# Tuning a nanobody against a CYTH domain-containing protein

The target, a CYTH domain-containing protein: MAKEIERKFLVRTDTWRQHVSKSSSFQQGYILSGADRSVRIRIRDRADALLTIKIGHVGLSRDEFEYEIPLADGLEMIDKAQGNVIEKTRYNVEYGGYLWEVDVFAGAHAGLVVAEVELENDCEDPPLPPWVGREVTGDGRYSNQWLATSTPQTERRNGLSLKA

The starting binder, a 123-residue nanobody (VHH): EVQLLESGGGEVQPGGSLRLSCAASGFTFSDYEMSWYRQAPGKQREWVSVIEFFGTTHYAESVKGRFTISRDNAKNTLYLQMSSLRAEDTAVYYCAKLARGGVIFSESSVDYWGQGTLVTVKP

The two are predicted to dock like this:
Amino acid sequence: MAKEIERKFLVRTDTWRQHVSKSSSFQQGYILSGADRSVRIRIRDRADALLTIKIGHVGLSRDEFEYEIPLADGLEMIDKAQGNVIEKTRYNVEYGGYLWEVDVFAGAHAGLVVAEVELENDCEDPPLPPWVGREVTGDGRYSNQWLATSTPQTERRNGLSLKA
Amino acid sequence: EVQLLESGGGEVQPGGSLRLSCAASGFTFSDYEMSWYRQAPGKQREWVSVIEFFGTTHYAESVKGRFTISRDNAKNTLYLQMSSLRAEDTAVYYCAKLARGGVIFSESSVDYWGQGTLVTVKP
């Protein structure tokens, strides 16, 4: 299995829009969110519902089981999610020979814009687009699971910043 | 059948305001991104603004700060509030329904177009 290496940044301007090759909408939430297992519902593009069960500790190797389920069931289940429902649009943006994913959050985390670039190895040093700001790689406070299970008060208490 | 019916166009003085409406039917309005485009005489149609189904808005640089896109999902209606209008804003304005999963800033993602409503800003 190839090693996944990602770098994550806050985004400070919107000039990335000129280079978007694809967009996808995500609505996702957790039926169960714990240290060693989780049950996640993801609605993609208002067309597909995915049920994902992960077993293993967050940040370690995890067993993942993913199933397409009826859209109507997924929508009903996400209405019953614990914590926040993540609402975001993901834009694929090409820059410097790399594929960047720019997530524009809505709802509970409106105003947050995060960019990620996936690398094939730790020797790669991708050119940074002019629209990225502060690097937040490895900061768990910007993970989907943490954002879905925290409140704005808890986020501020733990020093979460939207500033690039 | 998908239908998009624009209204609210007309003549206005420079610096004036207009509000365009687009009544939508034939699809679940709340599930789709919606966009405004415009076409000036002799020009190609150009993107003006888009609103994501989650409510996030984006604007072309030429209209940023002067135009506001909004939607009312209960009334299946898309709006464009235009202020500080200029002669360059004279065009036929089109409501557009976007396909799921496309590039929301690109005309290639438009599924259906309205008939258009004319906005004329007097010189």

The site lies mostly on target strands, including Ser21 to Ser23, Ser25 to Gln27, Glu87 to Thr89, Tyr91 and Val104. A helix contributes Trp16 and Arg17, and loop residues include Asp14, Val20, Asp45 and Arg46. Numbering runs sequentially along each chain, without an antibody scheme.

All structures and outcomes here are computed predictions, and none has been tested experimentally. Each round alters the current lead, which at first is the starting binder.

## Round 1: Val103→Met

Q: Would swapping the current lead for the Val103→Met variant improve binding?

A: No, it is a predicted setback. The binder's Val103, in CDR3, rests against target Val20 and Ser21. With methionine, no reliable binding pose emerges, which suggests that a long, flexible side chain fits this spot less well than a compact one. Valine stays.

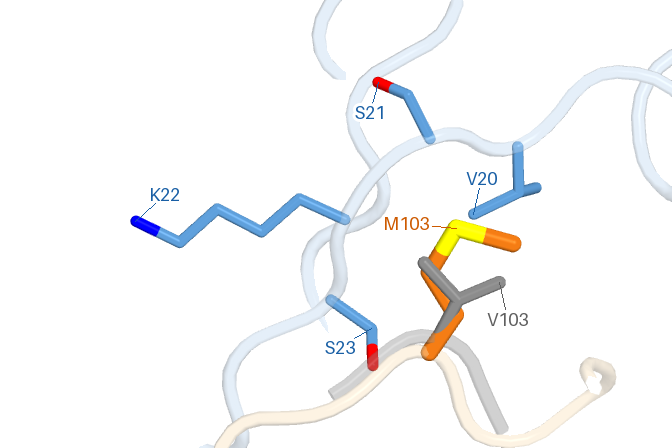
Val103→Met beside target Val20 to Ser23, with the old side chain gray, the new one orange and target residues blue. Only one of the repeated predictions is pictured each time, with dashes for its possible hydrogen bonds; a bond that most other predictions lack is treated as absent in the text.

## Round 2: Ile104→Val

Q: How would you characterize the binding outcome of Ile104→Val?

A: Predicted binding is essentially unchanged. Ile104 in CDR3 leans on target Tyr91, whereas valine, one carbon smaller, only grazes Tyr91 and Ser23. Elsewhere, binder Asp31 and Phe53 lose packing against target Arg46 and Ser25 respectively, and binder Gly102 loses its backbone hydrogen bond to Ser23. These losses appear to cost little, but the current lead is kept.

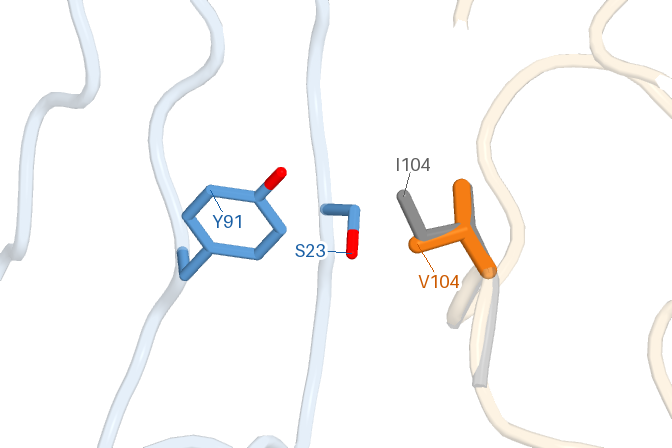
Ile104→Val with target Ser23 and Tyr91.

## Round 3: Asp31→Tyr

Q: Could Asp31→Tyr weaken the interaction with the target?

A: Yes, it is expected to. Asp31 in CDR1 lies against target Arg46 and forms a salt bridge with it. The tyrosine variant cannot be placed with confidence, plausibly because it lacks the negative charge that pairs with arginine. Aspartate stays.

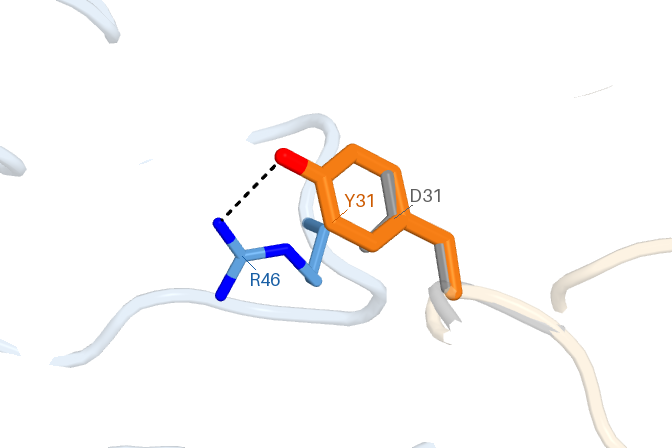
Asp31→Tyr with target Arg46.

## Round 4: His58→Ile

Q: Does His58→Ile strengthen binding to the target?

A: No, modelled binding gets weaker. His58 in CDR2 hydrogen-bonds to target Tyr91. Isoleucine has neither an aromatic ring nor a hydrogen-bonding group, and either loss might explain why the variant's pose is uncertain. The mutation is dropped.

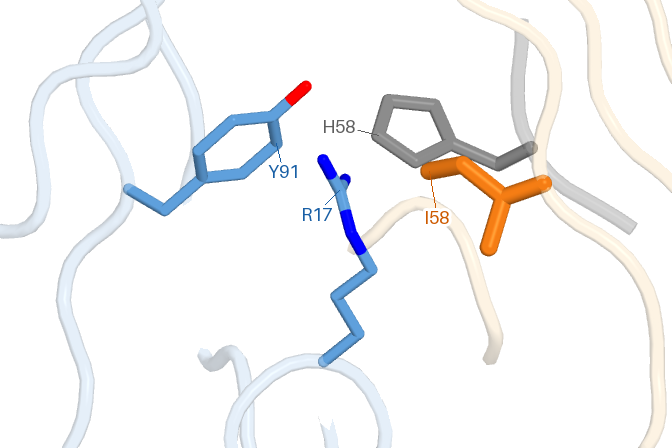
His58→Ile with target Arg17 and Tyr91.

## Round 5: Asp31→Asn

Q: Which better describes the Asp31→Asn variant: a stronger binder than the current lead, or a weaker one?

A: A weaker one, by prediction. Asparagine is close to aspartate in shape but cannot make the salt bridge to target Arg46, and no dependable pose is found. Taken with the tyrosine result, this points to charge as what matters. Asp31 is retained.

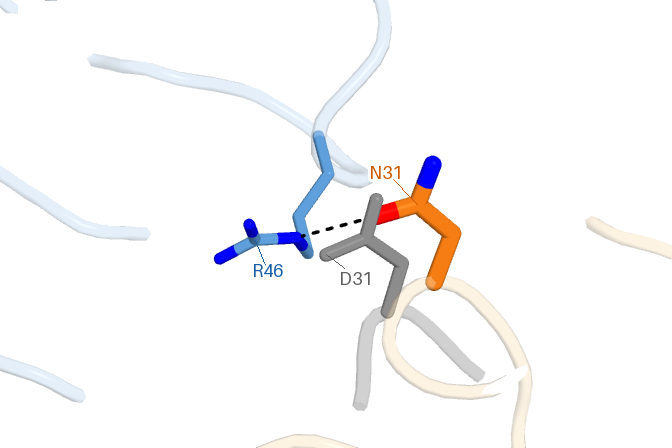
Asp31→Asn with target Arg46.

## Round 6: Val103→Tyr

Q: Would replacing the current lead with the Val103→Tyr variant improve binding?

A: No, the computed result is a setback. Valine's contact with target Val20 and Ser21 gives way to an unsettled pose. Tyrosine and methionine differ chemically but are both larger than valine, so limited room is a reasonable inference. The binder keeps Val103.

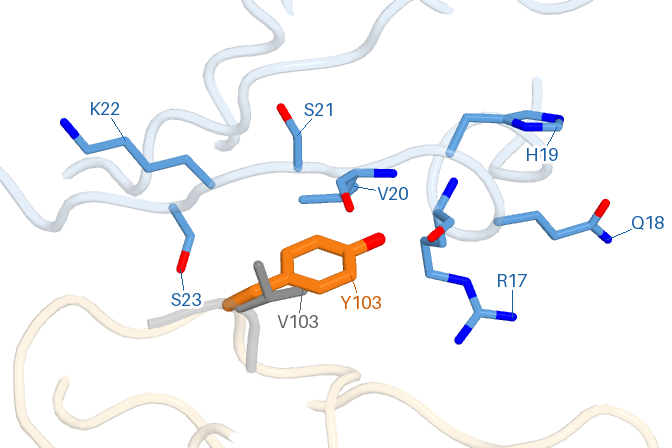
Val103→Tyr, laid onto the earlier design's pose, with target Arg17 to Ser23.

## Round 7: Ile104→Leu

Q: What is the binding outcome of Ile104→Leu?

A: Predicted binding is impaired. Isoleucine sits against target Tyr91, while the equally sized leucine yields no trustworthy pose. Since valine is tolerated, this position may prefer branching close to the backbone, at the beta carbon. The current lead stands.

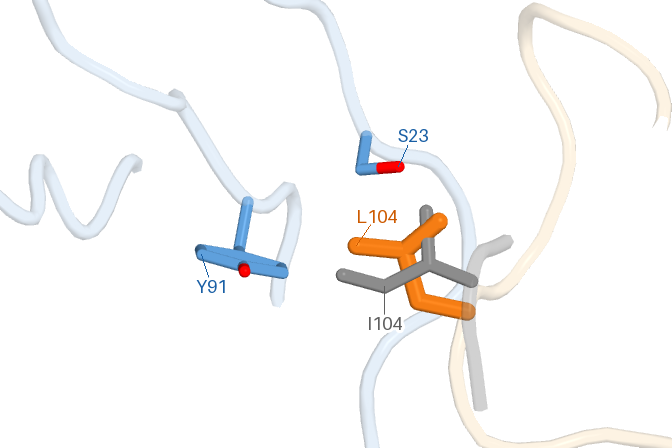
Ile104→Leu with target Ser23 and Tyr91.

## Round 8: Thr56→Phe and Phe105→Tyr

Q: Could Thr56→Phe together with Phe105→Tyr weaken the interaction?

A: Yes, weaker binding is predicted. Thr56 in CDR2 only brushes the target's Val104, Phe105 and Ala106. The binder's own Phe105, in CDR3, nestles against target Arg17, Val20 and Tyr91. The double mutant has no clear placement. Extra bulk at 56, the new hydroxyl at 105 or both could be responsible, and neither is kept.

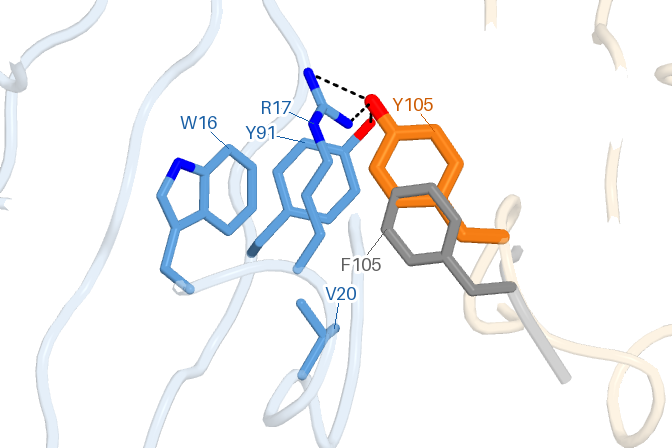
Phe105→Tyr with target Trp16, Arg17, Val20 and Tyr91.

## Round 9: Phe53→Ile

Q: Does Phe53→Ile strengthen binding to the target?

A: Yes, it strengthens predicted binding. At this CDR2 position, isoleucine meets target Ser25 and Arg46 just as phenylalanine does, while binder Phe54 loses its packing against target Ala106. A smaller, branched side chain may fit more comfortably, though the contacts do not explain the gain. This variant becomes the current lead.

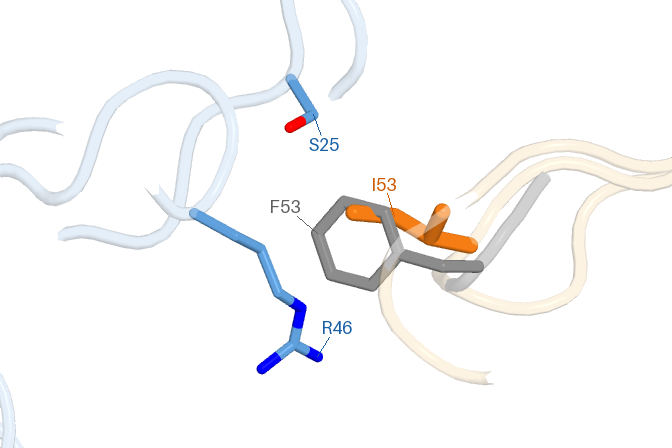
Phe53→Ile with target Ser25 and Arg46.

## Round 10: Ser106→Thr

Q: Is the Ser106→Thr variant a stronger binder than the current lead, or a weaker one?

A: A stronger binder, as modelled. Neither residue makes lasting contact with the target from this CDR3 position. However, binder Gly101 gains a backbone-to-backbone hydrogen bond with target Ser23, while binder Phe54 loses packing against target Ser25. Threonine's extra methyl group may act indirectly by shaping the loop. Thr106 joins Ile53 in the current lead.

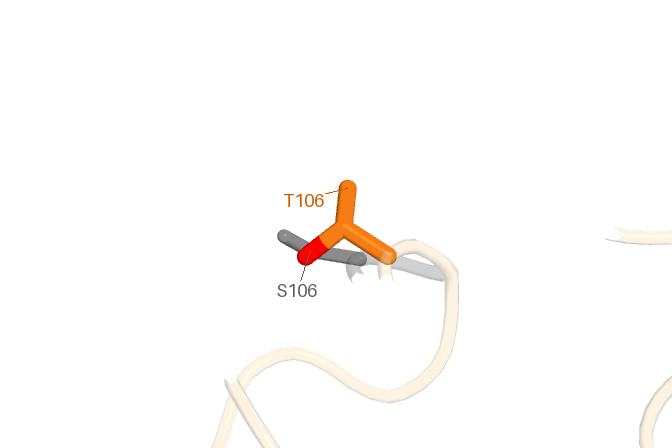
Ser106→Thr, with no target residue near enough to be drawn.

## Round 11: His58→Trp and Ile104→Val

Q: Would swapping the current lead for a variant with His58→Trp and Ile104→Val improve binding?

A: Yes, it is a predicted improvement. In the current lead, His58 only skims target Arg17 and Tyr91. Tryptophan's broad ring presses against target Trp16, Arg17 and Val104, and the residue hydrogen-bonds to Tyr91. At binder position 104, valine again trades packing against target Tyr91 for a light touch there and at Ser23. Binder Trp47, Phe54 and Thr56 lose packing against target Arg17, Lys88 and Val104 respectively.

Ile104→Val alone is neutral in round 2, so tryptophan is the likelier source of the gain, although that comparison uses an earlier design. Both mutations are carried forward.

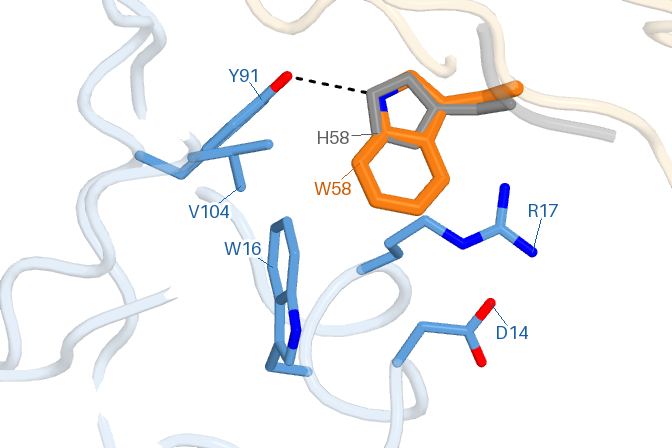
His58→Trp with target Asp14, Trp16, Arg17, Tyr91 and Val104.

## Round 12: Trp58→Asp and Val104→Phe

Q: How would you characterize the binding outcome of Trp58→Asp with Val104→Phe?

A: Predicted binding is severely impaired. Aspartate removes the ring that covers target Trp16, Arg17 and Val104, while phenylalanine adds bulk where the binder's valine just reaches target Ser23 and Tyr91. No credible pose results, and the two effects cannot be separated. Both mutations are discarded.

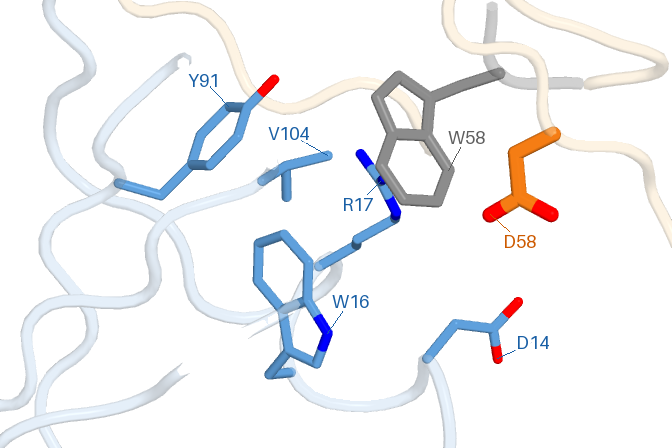
Trp58→Asp with target Asp14, Trp16, Arg17, Tyr91 and Val104.

## Round 13: Glu52→Arg

Q: Could Glu52→Arg weaken the interaction with the target?

A: Yes, it is expected to weaken it greatly. Glu52 in CDR2 hydrogen-bonds to target Thr89 and Tyr91 and also rests on Thr89. Arginine leaves the pose in doubt, perhaps because it is longer, oppositely charged and unable to accept hydrogen bonds from those hydroxyls. Glutamate stays.

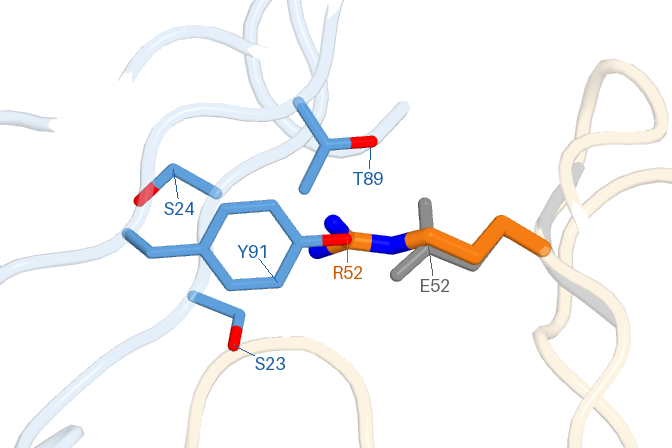
Glu52→Arg, laid onto the earlier design's pose, with target Ser23, Ser24, Thr89 and Tyr91.

## Round 14: Trp58→Leu

Q: Does Trp58→Leu strengthen binding to the target?

A: No, computed binding gets far weaker. Leucine is hydrophobic, but it cannot hydrogen-bond to target Tyr91 and offers less surface to target Trp16, Arg17 and Val104. The variant finds no convincing pose, suggesting that hydrophobicity alone is not enough. Trp58 remains.

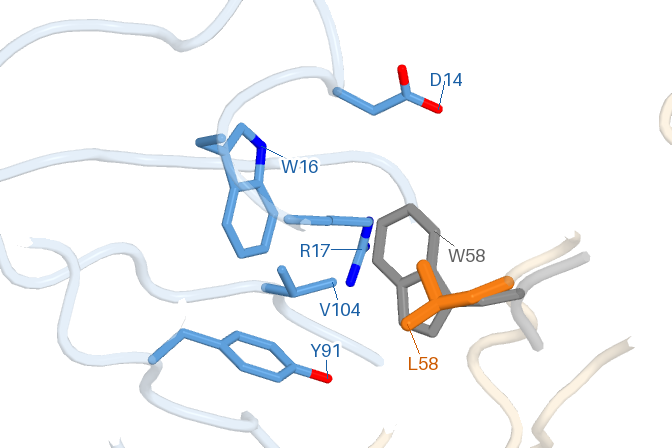
Trp58→Leu with target Asp14, Trp16, Arg17, Tyr91 and Val104.

## Round 15: Trp58→Val

Q: Which better describes the Trp58→Val variant: stronger than the current lead, or weaker?

A: Far weaker, according to the prediction. Valine still touches target Arg17 but gives up target Trp16 and Val104 and the hydrogen bond to Tyr91. Binder Ile53 and Phe105 also lose packing against target Ser25 and Tyr91 respectively. Binder Glu52 gains a salt bridge with target Arg17, and binder Phe54 regains target Lys88, but these apparently cannot make up for the missing ring. Tryptophan is kept.

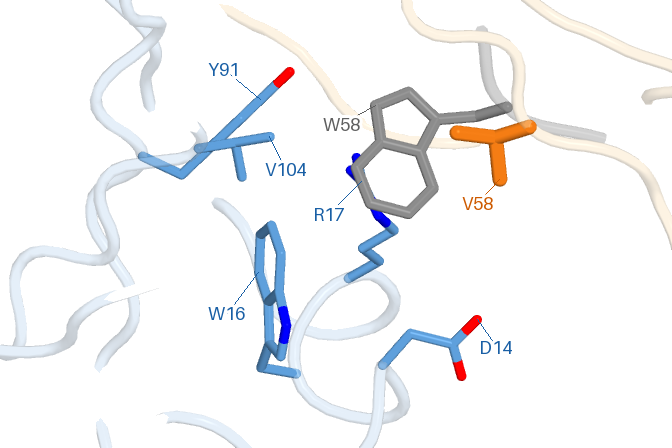
Trp58→Val with target Asp14, Trp16, Arg17, Tyr91 and Val104.

## Round 16: Ile53→Pro

Q: Would exchanging the current lead for the Ile53→Pro variant improve binding?

A: No, a large setback is predicted. Binder Ile53 lies against target Ser25 and Arg46, whereas the proline variant cannot be positioned reliably. Proline restricts the backbone and removes its amide hydrogen, which may distort CDR2 between Glu52 and Phe54. Isoleucine stays.

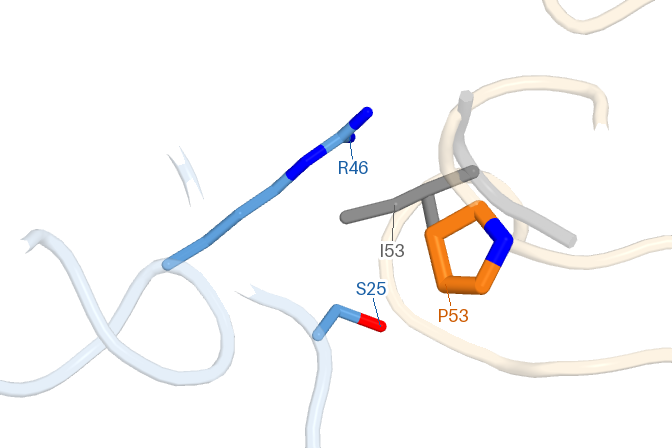
Ile53→Pro with target Ser25 and Arg46.

## Round 17: Phe105→Trp

Q: What is the binding outcome of Phe105→Trp?

A: Modelled binding is about the same. In CDR3, tryptophan preserves phenylalanine's contacts with target Arg17, Val20 and Tyr91 and also reaches Trp16. There seems to be room for a larger ring, but the added contact brings no clear benefit. The binder keeps Phe105.

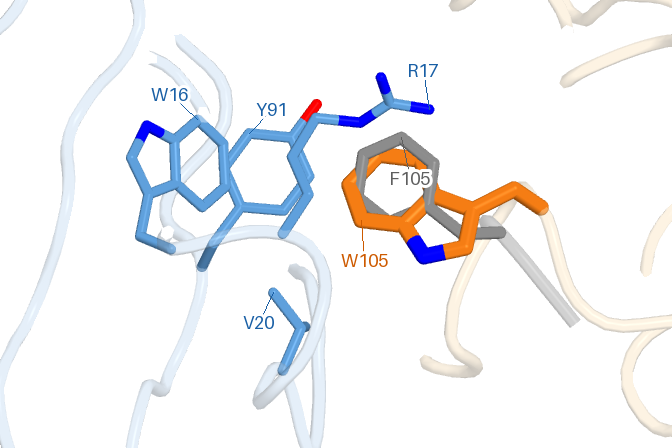
Phe105→Trp with target Trp16, Arg17, Val20 and Tyr91.

## Round 18: Arg100→Met

Q: Could Arg100→Met weaken the interaction with the target?

A: Yes, it is predicted to. Arg100 in CDR3 hydrogen-bonds to the backbone of target Asp45 and leans on Ala47. Methionine simply rests against Asp45, while the binder's framework Lys64 gains a salt bridge with target Asp14. Losing the hydrogen-bond donor is a plausible cause. Arginine is retained.

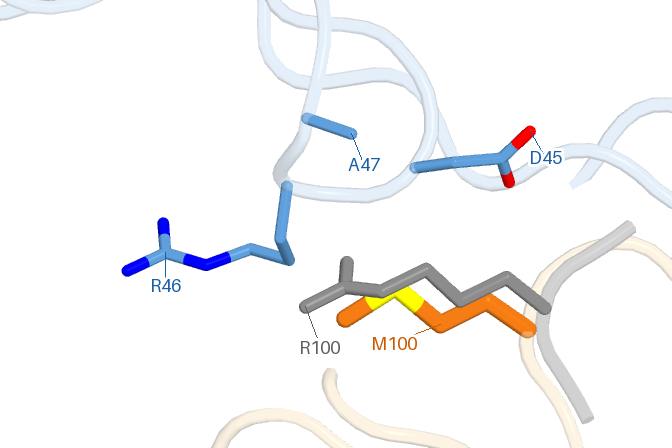
Arg100→Met with target Asp45, Arg46 and Ala47.

## What this target wants from a binder

The best design overall: EVQLLESGGGEVQPGGSLRLSCAASGFTFSDYEMSWYRQAPGKQREWVSVIEIFGTTWYAESVKGRFTISRDNAKNTLYLQMSSLRAEDTAVYYCAKLARGGVVFTESSVDYWGQGTLVTVKP

It carries Phe53→Ile, His58→Trp, Ile104→Val and Ser106→Thr. It is predicted to bind far better than the starting nanobody, and its interface is modelled with confidence.

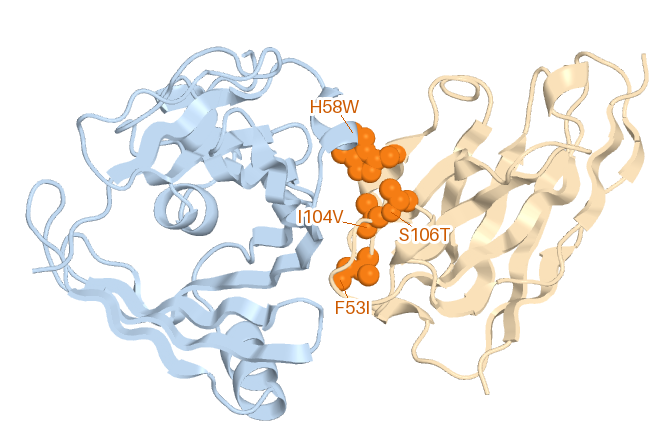
The final complex, with the target pale blue, the binder pale orange and side chains that differ from the start as orange spheres.

The predictions favor aromatic side chains on the patch around target Arg17 and Tyr91. Binder position 58 does best with tryptophan, which combines broad packing with a hydrogen bond, and position 105 accepts phenylalanine or tryptophan. They also favor matched polar partners: binder Asp31 for target Arg46, Glu52 for target Thr89 and Tyr91, and Arg100 for the backbone of target Asp45.

Elsewhere on the binder, compact beta-branched residues fare best: isoleucine at 53, valine at 103, valine or isoleucine at 104, and threonine at 106, which probably acts indirectly. Binder Phe54, against target Phe26, Gln27 and Glu87, and binder Gly102, hydrogen-bonded to target Ser23, also support the interface, though neither is varied here.

The predictions argue against removing the charge at binder positions 31 or 100, reversing it at 52, or placing an aliphatic residue at 58. They likewise disfavor a larger side chain at 103, leucine at 104 and proline at 53.